# Nanobody edits against a Streptomyces HxlR family regulator

The target was an HxlR family transcriptional regulator from Streptomyces, possibly a single domain of it. Its site was mostly helical, with exposed nonpolar side chains beside several acidic and basic ones.

Target sequence: MTRRRQDSDVCGVTAAIAVVDGKWKTALLWLLESGPHRPAELRRRLPGLSEKVLTEALREMAADGLVHREVYDVLPPKTVYSLTAFGRELAEALAPLSDWGHRRLERLAEAARPAS

Starting nanobody: QVQLVESGGGLVQAGGSLRLSCTASGRTSSIHEVAWFRQAPGKERDRVSAINWSMDITWYHDSVKGRFTISRDNAKNTVYLQMNSLKPEDTAVYYCAAARGFGGPSEKYVNYWGQGTQVTVSS

Predicted starting complex, target first:
Amino acid sequence: MTRRRQDSDVCGVTAAIAVVDGKWKTALLWLLESGPHRPAELRRRLPGLSEKVLTEALREMAADGLVHREVYDVLPPKTVYSLTAFGRELAEALAPLSDWGHRRLERLAEAARPAS
Amino acid sequence: QVQLVESGGGLVQAGGSLRLSCTASGRTSSIHEVAWFRQAPGKERDRVSAINWSMDITWYHDSVKGRFTISRDNAKNTVYLQMNSLKPEDTAVYYCAAARGFGGPSEKYVNYWGQGTQVTVSS
């Protein structure tokens, strides 16, 4: 799995979309906006998310500056993920886009209804 | 617009249970997540639990994990908070909150609030 590189393009929208690319990152942002989580908690809440896929997604999100990984010096070691300030800004920026997306879904559902 | 009405609050002894209901009416098709907040006297309002049914995820504050369960009945436009093993520190006014977009349980992105329902847990 190669790390996604941010090209030096001029479009901020393209750059923002690149960091939420993939099946699980928006769900992870949603969970982490709600508070810090251990990896086992994230997996439990996202059925179908393997440990390997979760670890890679979190590594990429950390590399993009979106999440912070804290390792507590206890036995066994305890790892907790949380949003960074930058990650929280991204989560906030997604709210109006999600609202627009839900309105689009409403339009698609209306267009699919049989005429009476 | 959307109106949210909470019900199910009341007085209960420690160790008891209550089920809160949050029923939405109006233009509910734009609502894809609901969170429960609570505020005890003299304290800031805290997030308790949230459900997002577009992503099929739930969330719980650590202080309520294992005791509270959030769920949704799509046919009734109702979100429930089942509260078991209640403790005096759970005493608060409980509010349901809804967001149209991706907001998580953050108050900043709440579009609609219910009026609140009192939960009192006696020792």

Nothing was measured in a laboratory: every structure and outcome was computed. Numbering is sequential along each chain rather than by an antibody scheme. Residues belong to the nanobody unless assigned to the target.

## The CDR loops around target Trp30 and Asp99

The first candidate was p.Glu33Tyr + p.Gly101Gln. Glu33 in CDR1 hydrogen-bonded to target Trp30, while Gly101 in CDR3 grazed target Ala95, Ser98, Asp99 and His102. According to the prediction, the variant bound worse than the starting design. It could not be placed reliably, perhaps because a carboxylate suited to the indole NH had gone, or because glutamine crowded the helix.

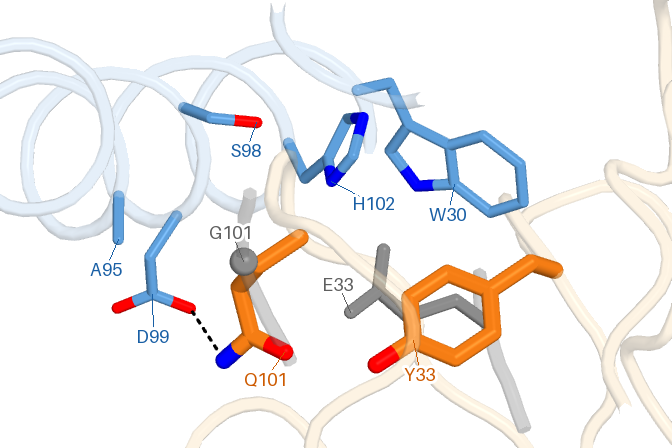
The p.Glu33Tyr and p.Gly101Gln edits near target Trp30, Ser98, Asp99 and His102, with old side chains gray, new ones orange and target residues blue. Each close-up shows one of several predicted models, with close polar atoms joined by dashes; some don't hold up in repeat predictions, and the text doesn't count them.

Next came p.Asn52Asp + p.Arg100Tyr. Asn52 in CDR2 rested on target Trp30, and Arg100 in CDR3 lay against target Asp99, forming a salt bridge. The change sharply decreased predicted affinity and left the pose uncertain. Tyrosine could not replace the ion pair, and aspartate may have been costly to bury against an aromatic ring.

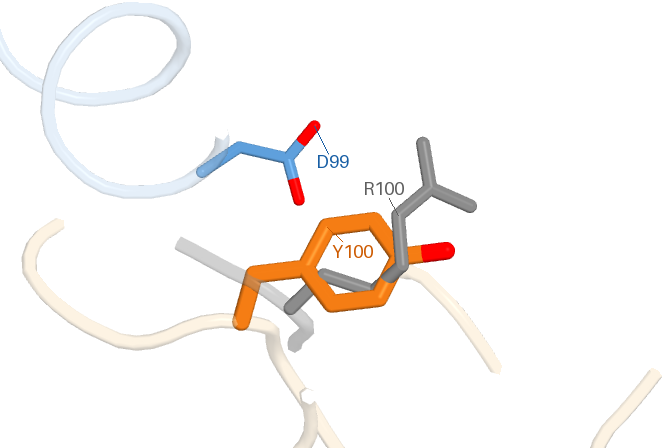
The p.Arg100Tyr edit beside target Asp99, overlaid on the earlier pose.

In p.Asp56Asn + p.Ile57Thr, both edits lay in CDR2. Asp56 brushed target Arg45, whereas Ile57 nestled among target Ala27, Trp30, Leu31 and Leu46. Once they were made, the modelled interaction was severely undermined. No dependable arrangement emerged; the smaller, polar threonine plausibly filled that hydrophobic patch poorly.

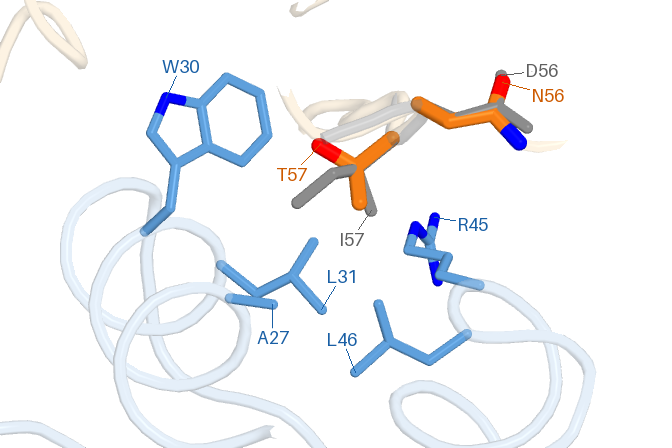
The p.Asp56Asn and p.Ile57Thr edits near target Trp30, Leu31, Arg45 and Leu46, overlaid on the earlier pose.

The candidate p.Asp56Glu + p.Gly103Met altered two light contacts, Asp56 with target Arg45 and CDR3's Gly103 with target Glu33. With these in place, predicted binding was much weaker than for the starting design. The pose was unresolved, and such marginal contacts did not explain the loss.

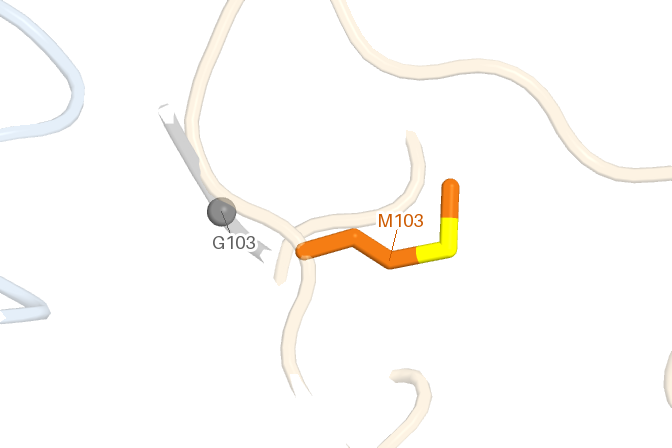
The p.Gly103Met edit overlaid on the earlier pose, with no target residue close enough to draw.

## Contacts with target Ser34, Glu92 and His102

Two aromatics were replaced in p.Trp59Ser + p.Tyr109Thr. Trp59 in CDR2 leaned on target Trp30 and Ser34 and hydrogen-bonded to the latter's backbone. Tyr109 in CDR3 covered target Glu92 and Ala95, hydrogen-bonding to Glu92's side chain and backbone. For this variant, predicted binding improved greatly, making it the best design so far, and both edits were carried forward.

Ser59 still met target Trp30, and Thr109 still met target Glu92 and Ala95, although those hydrogen bonds disappeared. Framework Tyr60 now rested on target Arg45, and Lys65 no longer sat near that like charge. Smaller side chains may have let the nanobody settle more comfortably, though neither edit was tested alone.

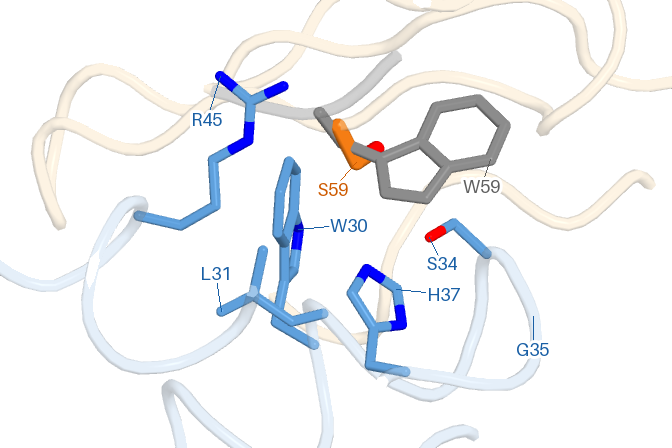
The p.Trp59Ser edit near target Trp30, Leu31, Ser34, His37 and Arg45.

Then p.Ser54Ile + p.Thr109Val exchanged two hydroxyl-bearing residues for hydrocarbons. Ser54 in CDR2 hydrogen-bonded to target His102, and Thr109 touched target Glu92 and Ala95. The pair strongly destabilized the modelled complex relative to the best design so far. Its geometry was uncertain, but isoleucine could not supply the hydrogen bond, and valine may have suited the acidic neighbor less well.

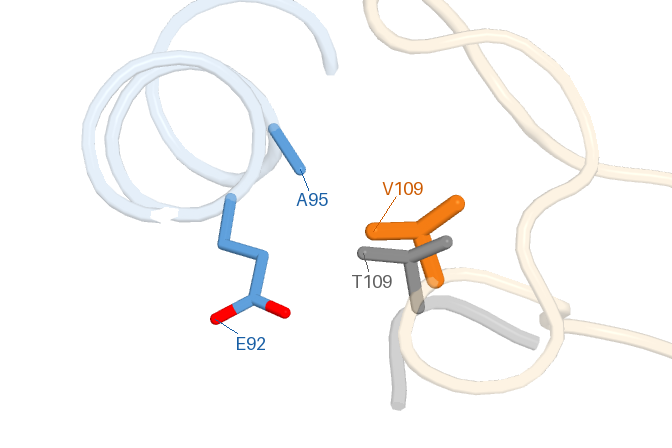
The p.Thr109Val edit beside target Glu92 and Ala95.

In p.Glu33Pro + p.Ser54Asp, the edits replaced Glu33, which lay against target Trp30 and hydrogen-bonded to it, and Ser54, the partner of target His102. The variant was predicted to bind worse than the best design so far. Asp54 kept its hydrogen bond, but Pro33 made no lasting contact. Phe102 and Pro105 gained packing on target Ser98 and Trp30, respectively, yet Phe102 lost its backbone hydrogen bond to Ser98, and His32 and Met55 lost packing. Proline may have both removed an anchor and distorted CDR1.

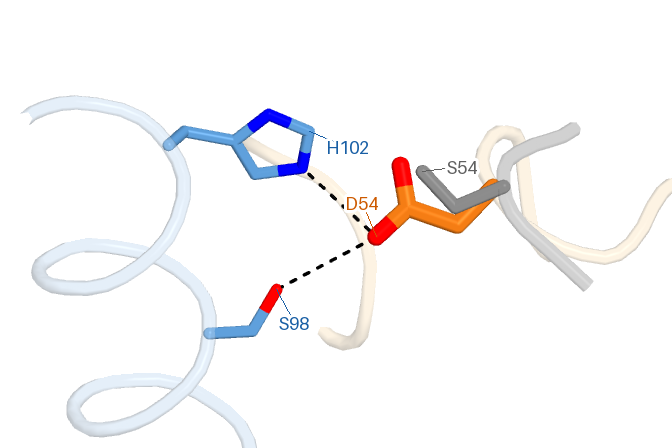
The p.Ser54Asp edit near target Ser98 and His102.

## CDR1 and the middle of CDR3

The next candidate was p.His32Leu + p.Gly103Tyr. His32 in CDR1 rested against target His102, while Gly103 skimmed target Trp30, Glu33 and Ala91. The change greatly decreased computed affinity. No reliable pose was found; leucine may have been a poor substitute for the ring, or tyrosine too rigid for the loop.

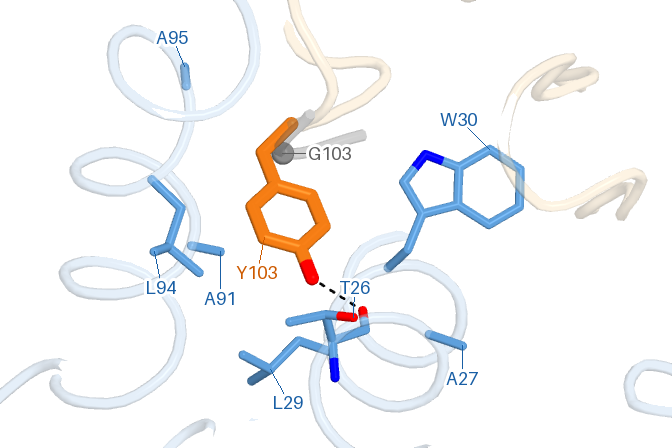
The p.Gly103Tyr edit near target Thr26, Trp30, Ala91 and Leu94.

In p.Ser30Gly + p.Ile51Phe, CDR1's Ser30 had only grazed target Glu106, and CDR2's Ile51 target Trp30. Once these edits were made, the predicted interaction was weakened. Both contacts stayed marginal, while Arg100 lost its packing on target Asp99. The cause was unclear, but could have been a change in loop shape.

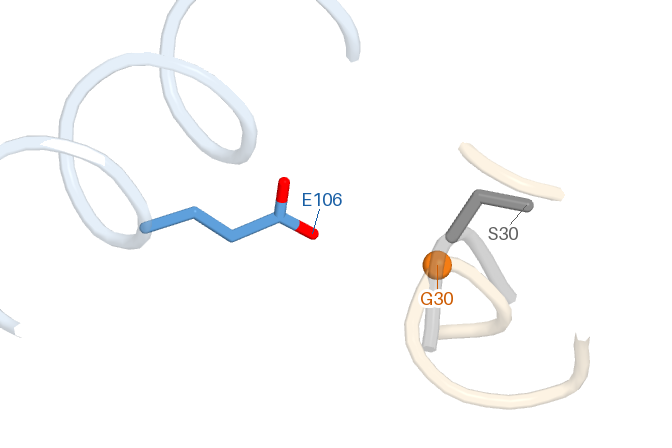
The p.Ser30Gly edit beside target Glu106.

The edits p.His32Tyr + p.Glu33Ala replaced neighbors that engaged target His102 and Trp30, respectively. With them in place, modelled binding was far weaker than for the best design so far, and the pose was undetermined. Alanine, like proline earlier, could not accept the indole's hydrogen bond, although the larger ring at 32 may also have contributed.

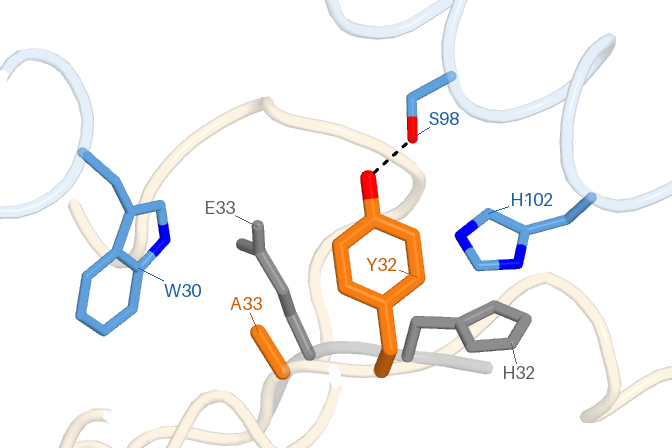
The p.His32Tyr and p.Glu33Ala edits near target Trp30, Ser98 and His102.

Within CDR3, p.Phe102Met + p.Gly103Lys came next. Phe102 sat among target Thr26, Leu29, Trp30, Ala91 and Leu94, its backbone hydrogen-bonded to target Ser98; Gly103 made only glancing contacts. Predicted binding deteriorated markedly, with no trustworthy pose. Flexible methionine probably filled the pocket less well than a flat ring, and lysine brought a charge close to nonpolar surface.

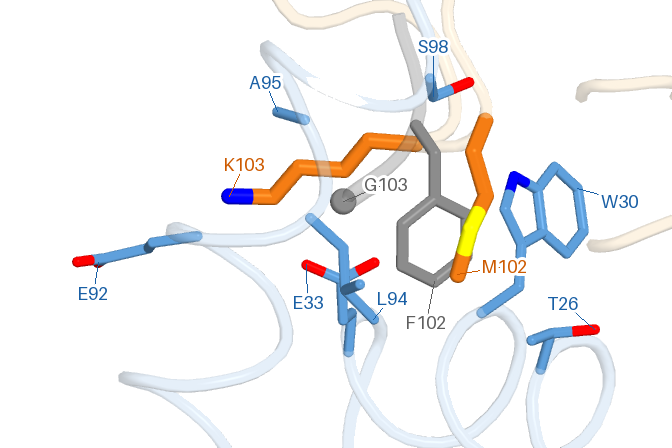
The p.Phe102Met and p.Gly103Lys edits near target Thr26, Trp30, Glu33, Leu94 and Ser98.

## CDR2 and CDR3 on either side of target Trp30

The candidate p.Met55Leu + p.Ser59Trp changed Met55, which touched target Ala27 and Trp30, and restored tryptophan where Ser59 met target Trp30. The computed complex was heavily destabilized and could not be positioned with confidence. This agreed with a preference for a small residue at 59, but the branched leucine could also have been responsible.

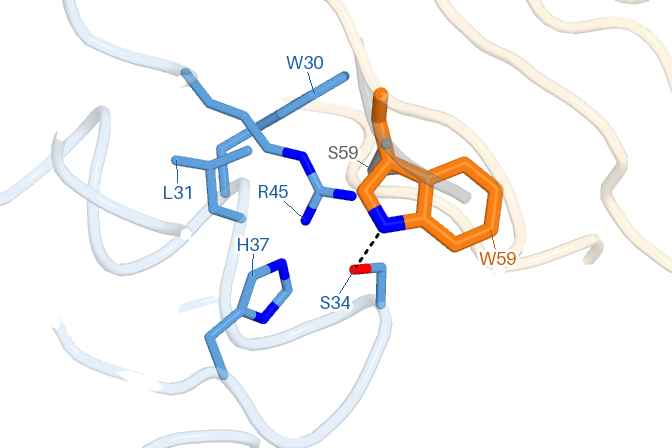
The p.Ser59Trp edit near target Trp30, Leu31, Ser34, His37 and Arg45.

In p.Ile51Glu + p.Gly103Leu, both original residues grazed target Trp30, and Gly103 also brushed target Glu33 and Ala91. According to the prediction, the variant bound far better than the best design so far, which it replaced with both edits retained.

Glu51 and Leu103 themselves made only faint contacts. Framework Arg47, however, formed a salt bridge with target Glu33, Pro105 reached target Arg88, and Met55 shifted from target Trp30 to Thr26. Arg100's packing on target Asp99 and Lys108's salt bridge with target Glu92 were lost. The gain was probably indirect, through repositioned loops, and could not be assigned to either edit. It did show that position 103 could hold a sizeable side chain.

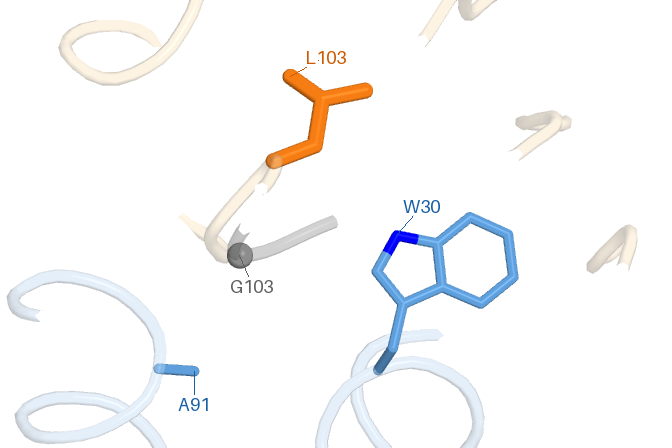
The p.Gly103Leu edit near target Trp30 and Ala91.

Next, p.His32Asn + p.Pro105Phe replaced His32, against target His102, and CDR3's Pro105, against target Glu33, Arg88, Ala91 and Glu92. The change steeply decreased predicted affinity. Asn32 had no stable contact, and Phe105 merely skimmed target Trp30 and Glu33. Leu103 gained target Ala91 and Leu94, and Met55 moved back to target Trp30, but Phe102 left that ring and the Arg47 salt bridge broke. Losing proline's constraint may have rearranged CDR3.

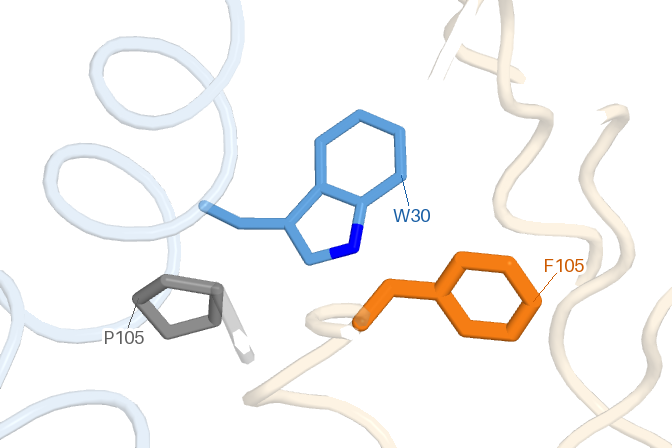
The p.Pro105Phe edit near target Trp30, with the old binder overlaid on the new pose.

In p.Ala50Ser + p.Ile57Glu, CDR2's Ala50 had rested on target Trp30, and Ile57 on target Ala27, Trp30, Leu31 and Leu46. Once the edits were made, the modelled interaction was badly undermined, leaving no clear pose. Both added polarity against nonpolar surface, and burying glutamate was probably especially costly.

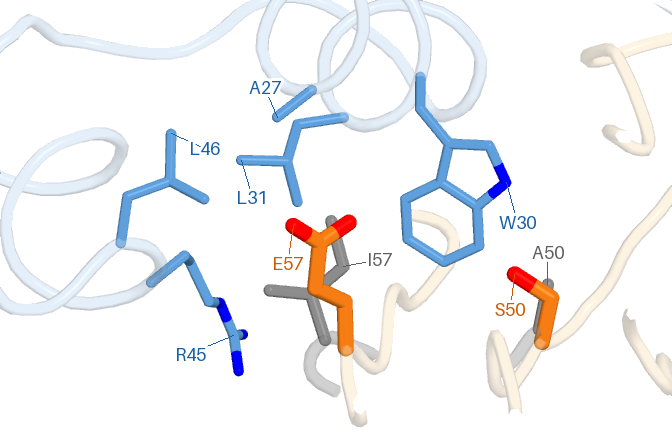
The p.Ala50Ser and p.Ile57Glu edits near target Ala27, Trp30, Leu31 and Leu46, overlaid on the earlier pose.

The candidate p.His32Asn + p.Ile57Lys altered the contacts with target His102 and the same hydrophobic patch. With it, predicted binding was much weaker than for the best design so far, again without a settled pose. Although the loss of His32 may have contributed, threonine, glutamate and lysine at 57 had all accompanied large losses, suggesting a need for a nonpolar side chain.

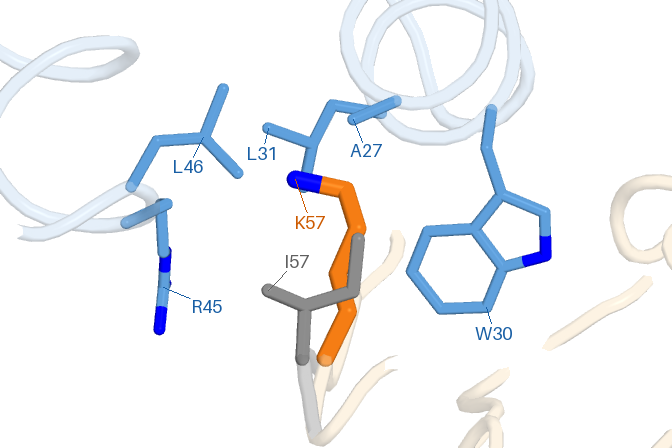
The p.Ile57Lys edit near target Ala27, Trp30, Leu31 and Leu46, overlaid on the earlier pose.

## The interface as a whole

The overall best design carried p.Ile51Glu + p.Trp59Ser + p.Gly103Leu + p.Tyr109Thr. It had a confidently modelled interface and was predicted to bind far better than the start.

Final nanobody: QVQLVESGGGLVQAGGSLRLSCTASGRTSSIHEVAWFRQAPGKERDRVSAENWSMDITSYHDSVKGRFTISRDNAKNTVYLQMNSLKPEDTAVYYCAAARGFLGPSEKTVNYWGQGTQVTVSS

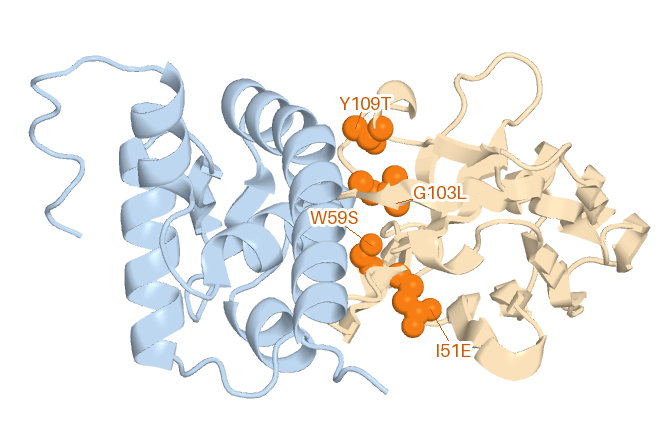
The whole final complex, with the target pale blue, the nanobody pale orange and side chains differing from the start as orange spheres.

The predictions favored a binder that surrounded target Trp30, with hydrophobic Ile57 toward target Leu31 and Leu46, aromatic Phe102 toward target Ala91 and Leu94, compact residues at 50, 52 and 59, and Glu33 as a hydrogen-bond partner. Around this core, they favored His32 against target His102, and arginines at 47 and 100 opposite target Glu33 and Asp99. Pro105, Ser106 and Thr109 met the helix bearing target Glu92 with small side chains.

Because edits came in pairs, these preferences remained inferences. The predictions argued against polar or charged residues at 57, against replacing His32, Glu33, Arg100, Phe102 or Pro105, and against keeping bulky aromatics at both 59 and 109. At 103 they favored leucine, alongside Glu51, whereas candidates bearing methionine, tyrosine or lysine there fared poorly.